A phenylalanine projecting from a helix is the most distinctive residue of this site on the target, a homeodomain-like protein. The binder is a nanobody, and both chains are numbered sequentially, with no antibody scheme.

Target: MHCRKSRPWTKEEDAILREAVESYEKEEPISWNDIASRIEGRSNKDCRKRWVCGLAPRINKGPWVGDEDELLREGVRLHGTRWTAVSQIVGSRQANQCSRRWHEVVKPNINRERWSIFEEEMLKRAVVAHGRKWIEIVERYFPDRTPIATRQRWV

Starting nanobody: QVQLVESGGRLVQTGGSLRLSCAASGDTFSIRIMGWFRQAPGKEREFVAAINWKIGETYYADSVAGRFTISRDNAKNTVALQMNSLKPEDTAIYYCAAHVRGRNLRTADYWGQGTQVTVSS

In silico complex, binder last:
């Protein structure tokens, strides 16, 4: 993709483009033609080029550094567990990276105590009801536990 | 700290119905899950039913599913267990239990004293 200079995009054009791209599911192919139809005077190539070269987040790998954790806290304060929206606040991490970092490390008051008999019974029932979807189980039933601890407790 | 008081246990005939109640007092805002366990003579204590306090989801042991219903009254910090189609095998001491995470961020399970349910032939 060539990232050459073009006519400046307005804030309004950027907002429409970002919102349109975000309306797609992760496995859904993006139709740049459909997106371009929402923005007067911009072609499908213009929209794709703007996204790739200017708006698409640069995704970091490896340890969380700098102000990424503080941006994650801000994202959760604004959007709760809507991880796609949170990841846009963080800017440098994907939704699944944000969800994992939050639940394992950043969320406040993580409970590291032994699991009680009552909690263990509820975990068995949660797995029967929802499968081995540890982040979903934690968000729904054990908001103060981590997904790793929850998986490790399950027999 | 949470205190739990059960009521409603009595003698009933097979096929009958009975409603147990459990009132919670003390630090009730810290309750996360409430429910019922039971213990028959010579047997281990077993899970009966529970309700997640925040989301309202209910859970039942296989042996009571379809016959028992757990419900809550948030205004009174109580749970009830409606027991229908009772069998002699349901004879037990029924214990109310609550899973709590207190203001000090520590967890505990609290137990009532139990209420006797006897189902006669």
């Amino acid at each position: 993709m060539h990232c050459r200079k073009s006519r400046p995009w307005t804030k309004e054009e950027d907002a429409i483009l970002r919102e349109a791209v975000e309306s797609y599911e992760k496995e859904e192919p993006i139709s740049w033609n459909d997106i371009a139809s929402r923005i007067e005077g911009r072609s499908n190539k213009d929209c794709r080029k703007r996204w790739v070269c200017g708006l698409a987040p640069r995704i970091n790998k490896g340890p969380w550094v700098g102000d990424e954790d503080e941006l994650l806290r801000e994202g959760v304060r604004l959007h709760g567990t809507r991880w796609t929206a949170v990841s846009q606040i963080v800017g440098s991490r994907q939704a699944n990276q944000c969800s994992r970092r939050w639940h394992e490390v950043v969320k406040p008051n993580i409970n590291r105590e032994r699991w009680s008999i009552f909690e263990e019974e509820m975990l068995k029932r949660a797995v029967v009801a929802h499968g081995r979807k540890w982040i979903e189980i934690v968000e729904r039933y054990f908001p103060d536990r981590t997904p790793i601890a929850t998986r490790q407790r399950w027999v | 700290q949470v205190q739990l008081v059960e009521s409603g246990g009595r003698l009933v005939q097979t096929g009958g119905s009975l409603r147990l109640s459990c009132a919670a007092s003390g630090d009730t805002f810290s309750i996360r899950i409430m429910g019922w366990f039971r213990q028959a003579p010579g047997k281990e204590r077993e899970f009966v039913a529970a309700i997640n306090w925040k989301i309202g989801e209910t859970y039942y042991a296989d042996s009571v599913a379809g016959r028992f219903t757990i419900s809550r009254d948030n205004a009174k910090n109580t749970v009830a267990l409606q027991m229908n189609s009772l069998k002699p095998e349901d004879t037990a001491i029924y214990y109310c239990a609550a899973h709590v995470r207190g203001r000090n961020l520590r967890t505990a399970d609290y137990w009532g004293q139990g209420t006797q349910v006897t189902v006669s032939s």

All structures and effects on binding here are computed guesses, presumably reasonable ones, and none is measured.

At the start, the target's Phe118 lies among the binder's Ile33, Phe37, Ala50, His99 and Asp109, with salt bridges farther out. Each step mutates the template, meaning the best nanobody so far. Residues belong to the binder unless marked as the target's.

## Step 1: Two tryptophans

Tryptophan in place of both Tyr59 and Leu105 is predicted to disfavor binding. In the template, Tyr59 of CDR2 rests on target Met122 and Tyr141, and Leu105 of CDR3 on target Asn109. The indoles may be too bulky, but the variant cannot be placed reliably enough to tell. The starting design remains the template.

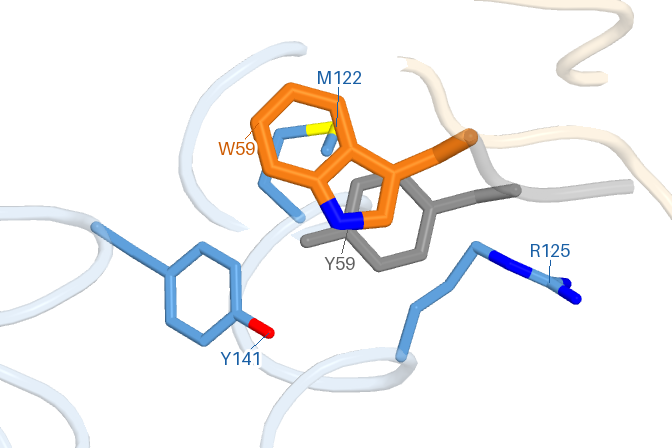
Tryptophan (orange) in place of Tyr59 (gray), with target Met122, Arg125 and Tyr141 (blue). Here and below, any dashes link polar atoms that lie close in one sampled model; the text follows the consensus of the predictions, so the two can differ.

## Step 2: All three loops

Valine in place of both Ile33 and Met34, glutamine in place of Glu57 and tryptophan in place of Arg101 probably make a worse binder, as modelled. Glu57 and Arg101 form salt bridges with target Arg140 and Asp144, respectively, which neutral side chains cannot keep. That may be the cost, though the new pose is uncertain.

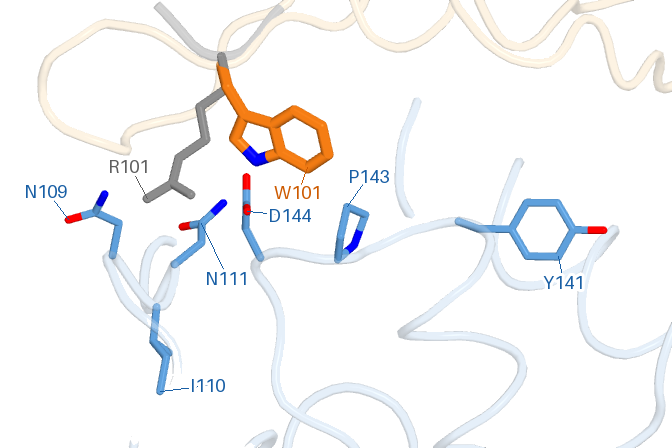
Tryptophan in place of Arg101, laid onto the template's pose near target Asn109, Asn111 and Asp144.

## Step 3: Tyr59 and a CDR3 stretch

With proline in place of Tyr59, histidine in place of both Leu105 and Arg106, and asparagine in place of Thr107, the modelled interface is plausibly less stable. Pro59 keeps the tyrosine's partners, His106 hydrogen-bonds to target Glu113, and Asn107 trades one bond to that glutamate for one to target Asn111. These contacts do not explain the decline.

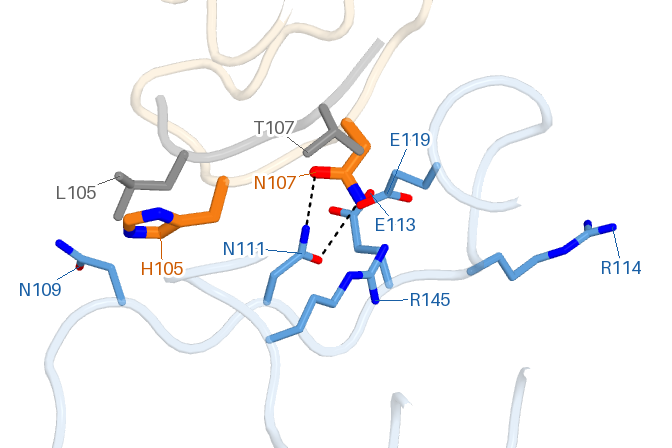
Asparagine in place of Thr107 and histidine in place of Leu105, near target Asn109, Asn111 and Glu113.

## Step 4: Around the CDR3 arginines

Proline in place of Tyr59, leucine in place of His99, glycine in place of Arg101 and glutamate in place of Arg106 are expected to weaken binding. Leu99 loses the hydrogen bond to target Glu119, positions 101 and 106 disengage, and Thr107 lets go of target Glu113. Removing positive charge probably suits this acidic patch poorly.

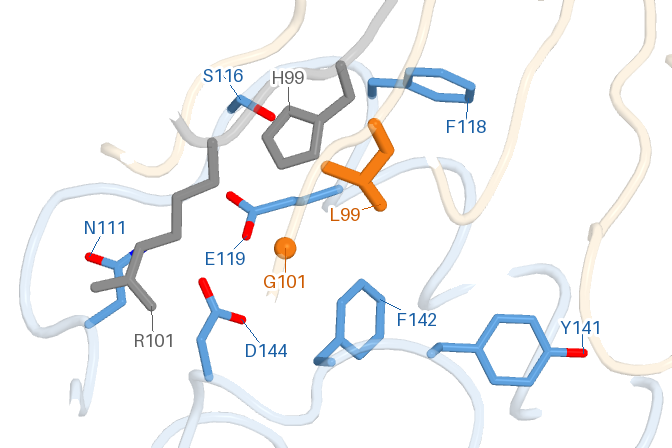
Leucine in place of His99 and glycine in place of Arg101, near target Phe118, Glu119 and Asp144.

## Step 5: Leucines, aspartate and glycine

Leucine in place of both Gly35 and Asn52, aspartate in place of His99 and glycine in place of Leu105 give what is predicted to be a much worse binder. No dependable pose emerges. Asp99 could repel target Glu119, the histidine's hydrogen-bond partner, and Leu35 could crowd target Phe118, which the glycine only grazes.

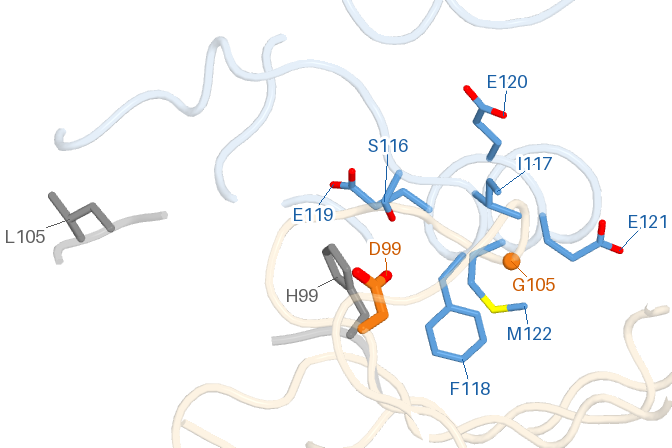
Aspartate in place of His99 and glycine in place of Leu105, laid onto the template's pose with target Phe118 and Glu119.

## Step 6: Two tyrosines

The computed interface with tyrosine in place of both Ala50 and Asp109 is plausibly far less stable. Both original residues lie against target Phe118, and Asp109 also hydrogen-bonds to its backbone and to target Ser116. Two large rings may not fit there, although their placement is unresolved.

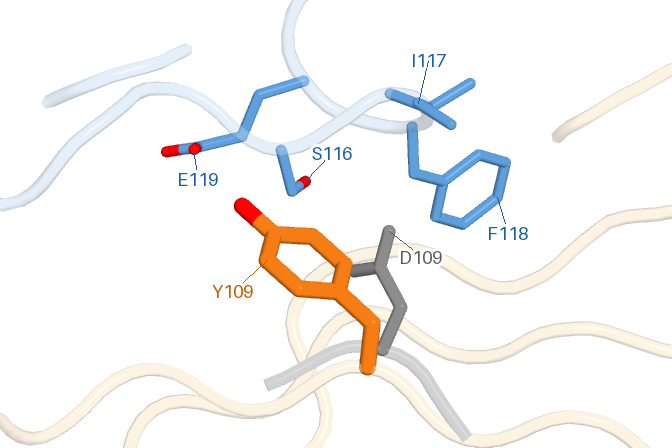
Tyrosine in place of Asp109, laid onto the template's pose near target Ser116 and Phe118.

## Step 7: Pairs in CDR2 and CDR3

Proline in place of Glu57, valine in place of Tyr59, glycine in place of Leu105 and tryptophan in place of Thr107 are predicted to hinder binding. The geometry is unclear, but the side chains that pair with target Arg140 and Glu113, those of Glu57 and Thr107, are both gone, possibly loosening two loops at once.

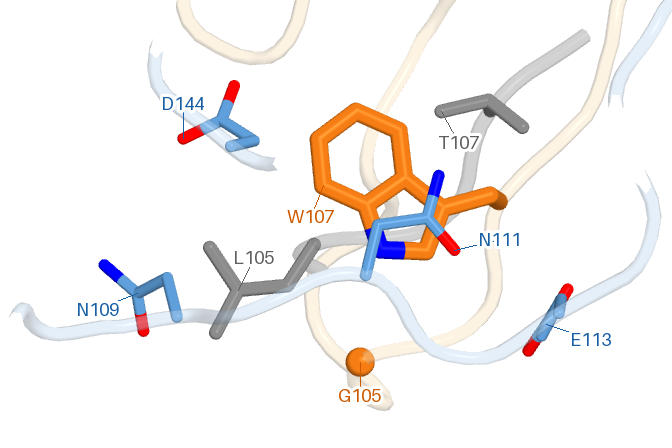
Tryptophan in place of Thr107 and glycine in place of Leu105, near target Asn109 and Glu113.

## Step 8: Isoleucines and basic residues

Threonine in place of Ile33, valine in place of Ile55, lysine in place of Arg101 and arginine in place of Thr107 probably yield a poorer binder, by prediction. The variant has no trustworthy pose. Threonine would offer target Phe118 and Met122 less hydrophobic surface, while lysine keeps arginine's charge but has fewer ways to hydrogen-bond.

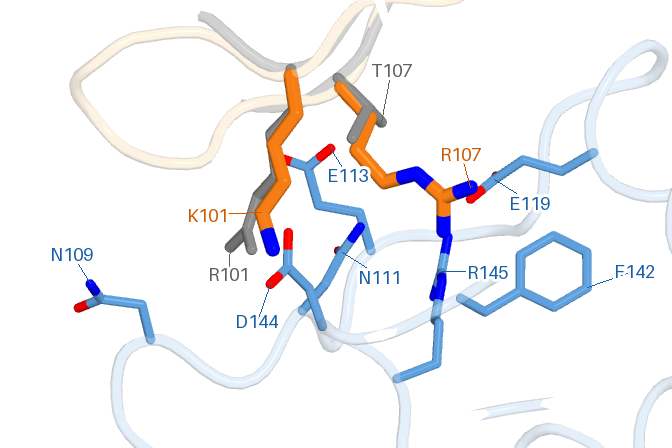
Arginine in place of Thr107 and lysine in place of Arg101, laid onto the template's pose near target Glu113 and Asp144.

## Step 9: Tyr59 and three CDR3 positions

With valine in place of Tyr59, threonine in place of Arg101, phenylalanine in place of Leu105 and glycine in place of Asp109, the interface is expected to be much less stable. The new contacts are unknown, but CDR3 gives up the side chains that hold target Asp144 and Ser116, a likely contributor.

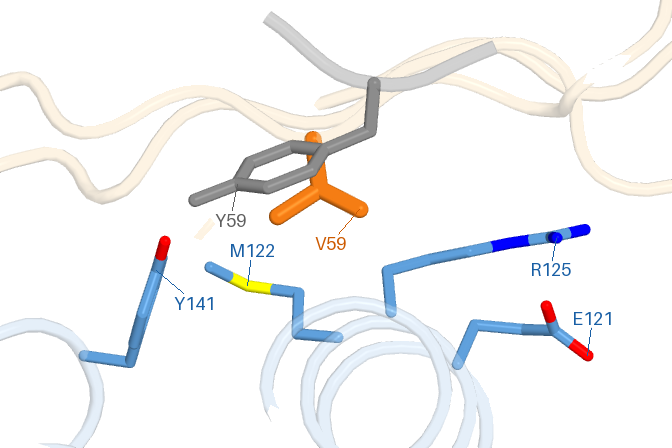
Valine in place of Tyr59, near target Met122, Arg125 and Tyr141.

## Step 10: A charge reversal and a ring

Glutamate in place of Arg32 and tyrosine in place of Thr107 are computed to disfavor binding. Arg32 in CDR1 pairs with target Asp144, which glutamate could repel, and tyrosine may be too long to copy the threonine's bond to target Glu113. Without a credible pose, both ideas stay tentative.

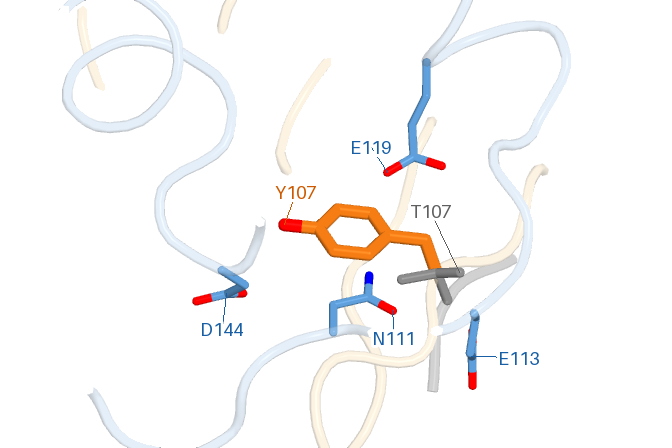
Tyrosine in place of Thr107, laid onto the template's pose near target Asn111 and Glu113.

## Step 11: Two amides in CDR2

For glutamine in place of Glu57 and asparagine in place of Tyr59, the prediction is a probably weaker binder. Its placement is doubtful, but the amides supply neither a charge for target Arg140 nor much hydrophobic cover for target Met122. The template is still the starting design.

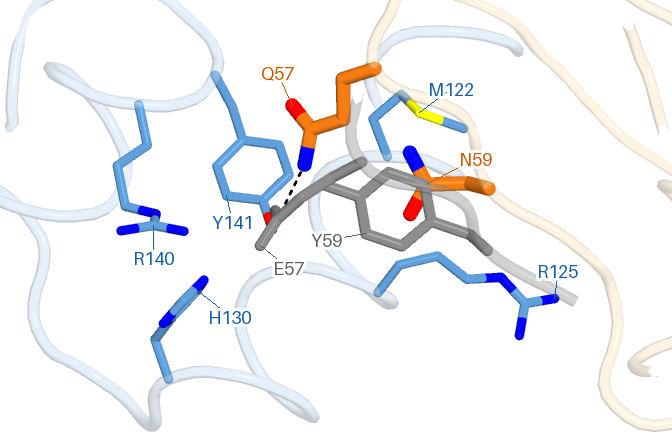
Asparagine in place of Tyr59 and glutamine in place of Glu57, near target Met122, Arg140 and Tyr141.

## Step 12: Three aromatics and an aspartate

The modelled interface with tryptophan in place of Arg32, aspartate in place of Asn52, phenylalanine in place of Tyr59 and tyrosine in place of Ala98 is plausibly less stable. Trp32 trades a salt bridge for contact with target Pro143, while Asp52 and Phe59 touch target Tyr141. Indirect losses may outweigh this packing: Arg101 leaves target Asn109 and Asn111, and Phe47 leaves target Met122.

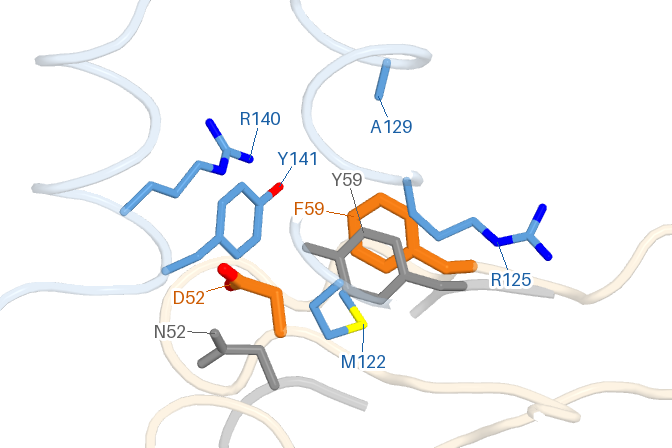
Phenylalanine in place of Tyr59 and aspartate in place of Asn52, near target Met122, Arg125 and Tyr141.

## Step 13: Three hydrophobics and an amide

Phenylalanine in place of Ile33, isoleucine in place of Tyr59, valine in place of Ala97 and asparagine in place of Arg106 are predicted to favor binding strongly. Phe33 in CDR1 keeps target Phe118 and Met122 and also reaches target Tyr141 and Phe142. Val97 presses on target Phe118, which alanine only brushed. Ile59 shifts to target Arg125, and Asn106 hardly meets target Glu113.

Elsewhere, Asn52 and Asp109 gain hydrogen bonds to the backbones of target Arg140 and Ile117, respectively. Fuller packing of the aromatic patch is a likely explanation, though no mutation is isolated. All four enter the template.

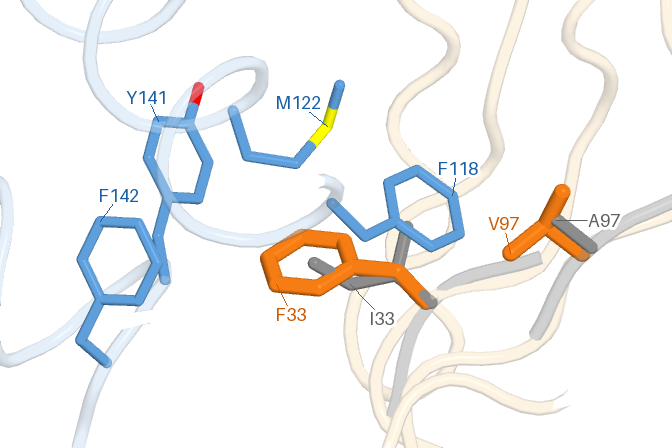
Phenylalanine in place of Ile33 and valine in place of Ala97, near target Phe118, Met122, Tyr141 and Phe142.

## Step 14: CDR1 and two carboxylates

Serine in place of Phe33, leucine in place of Met34, threonine in place of Glu57 and tyrosine in place of Asp109 probably make a far worse binder, as computed. No clear pose results. Serine is presumably too small and polar for the aromatic patch, and the carboxylates that engage target Arg140 and Ser116 disappear too.

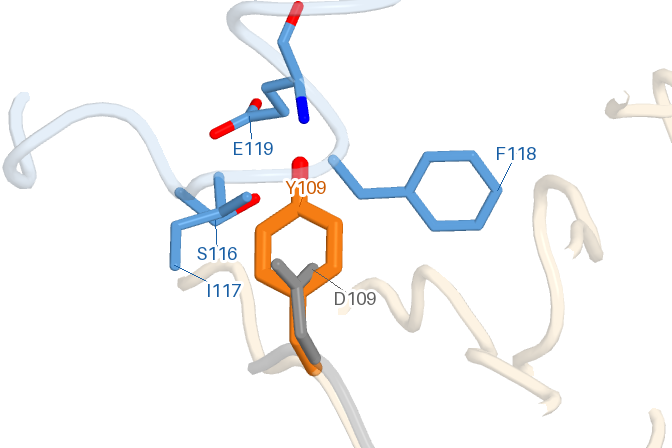
Tyrosine in place of Asp109, laid onto the template's pose near target Ser116, Ile117 and Phe118.

## Step 15: Pairs in CDR1 and CDR2

With tyrosine in place of both Arg32 and Glu57, arginine in place of Phe33 and valine in place of Ile59, the predicted interface is plausibly much less stable. The arrangement is uncertain, but Arg33 would put a charge against hydrophobic target Phe118 and Met122, and Tyr57 cannot form the salt bridge to target Arg140.

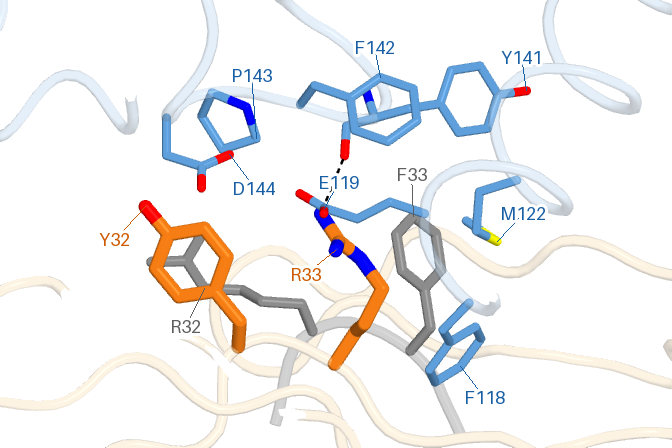
Arginine in place of Phe33 and tyrosine in place of Arg32, near target Phe118, Phe142 and Asp144.

## Step 16: Phe33 and three CDR3 positions

Valine in place of Phe33, histidine in place of both Arg101 and Leu105, and lysine in place of Thr107 are expected to disfavor binding sharply. No reliable structure shows why. Valine probably cannot span the aromatic patch, and histidine, shorter and mostly neutral, is a poor stand-in for arginine at target Asp144.

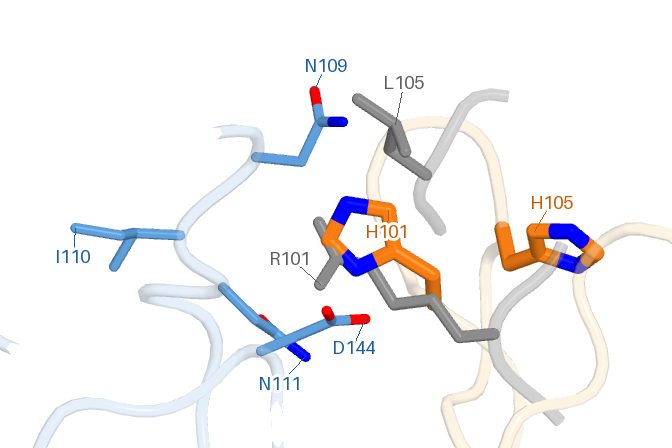
Histidine in place of both Arg101 and Leu105, near target Asn109, Asn111 and Asp144.

## Step 17: Two reversions, glycine and proline

Isoleucine in place of Phe33, alanine in place of Val97, glycine in place of Leu105 and proline in place of Ala108 are modelled as a probably much poorer binder. Ile33 misses target Tyr141, and Glu57 loses its hydrogen bond to that residue, while Ala97 still touches target Phe118. This points to the ring at 33, although Gly105 also leaves target Asn109 and Asp109 loses its bond to target Ile117. The step 13 template stays.

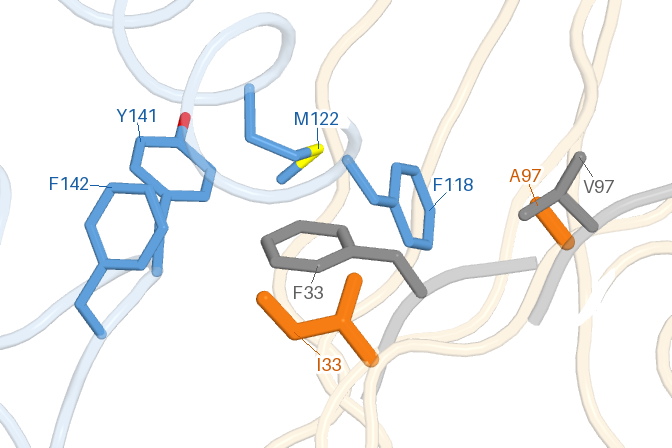
Isoleucine in place of Phe33 and alanine in place of Val97, near target Phe118 and Tyr141.

## Step 18: Arg32 and Ala98

The computed interface with asparagine in place of Arg32 and isoleucine in place of Ala98 is plausibly more stable. Asn32 gives up the salt bridge to target Asp144 and finds no lasting partner, and Ile98, like alanine, only skims target Phe118. The benefit may be indirect: Arg101 settles against target Asn109, Asn106 against target Glu113, and framework Trp111 takes over target Ile117 from Phe37. Both mutations are kept.

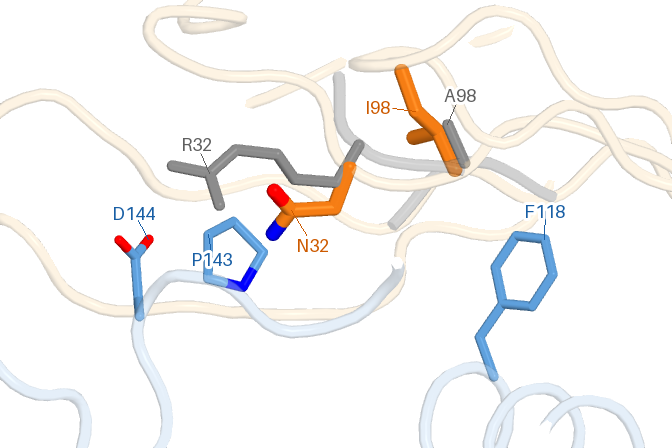
Asparagine in place of Arg32 and isoleucine in place of Ala98, near target Phe118, Pro143 and Asp144.

## What the target wants

The best design overall comes from step 18 and carries Asn32, Phe33, Ile59, Val97, Ile98 and Asn106. It is predicted to bind far better than the start, with moderate confidence in the interface.

Final nanobody: QVQLVESGGRLVQTGGSLRLSCAASGDTFSINFMGWFRQAPGKEREFVAAINWKIGETIYADSVAGRFTISRDNAKNTVALQMNSLKPEDTAIYYCVIHVRGRNLNTADYWGQGTQVTVSS

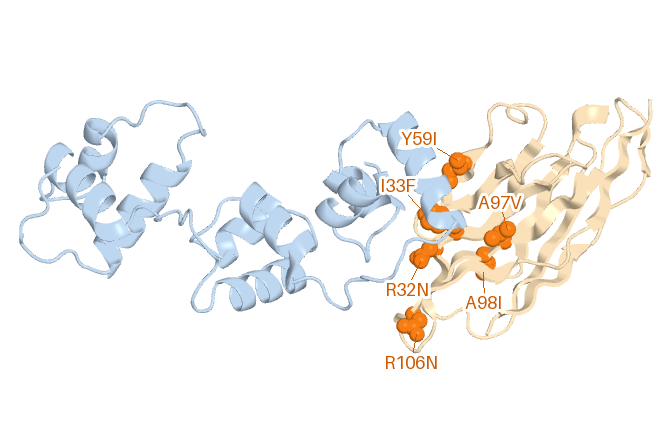
The final complex, with the target pale blue, the binder pale orange and side chains that differ from the start as orange spheres.

The predictions favor hydrophobic enclosure of target Phe118 and Met122, with phenylalanine at 33 extending to target Tyr141 and Phe142, compact Ala50 and Val97, and framework Phe37 and Phe47. Around that core they favor matched polar partners: Asp109 for target Ser116 and the adjoining helix backbone, Glu57 for target Arg140, Arg101 for target Asp144, Thr107 for target Glu113, and His99 beside target Glu119. Arg32, Tyr59 and Arg106 appear replaceable.

Because mutations always come in groups, these preferences are inferences. With that caveat, the predictions argue against smaller or charged residues at 33, bulk at 35 or 50, an acid at 99, and removing the charge at 57 or 101. They argue especially for keeping Asp109, since every variant without it fares far worse.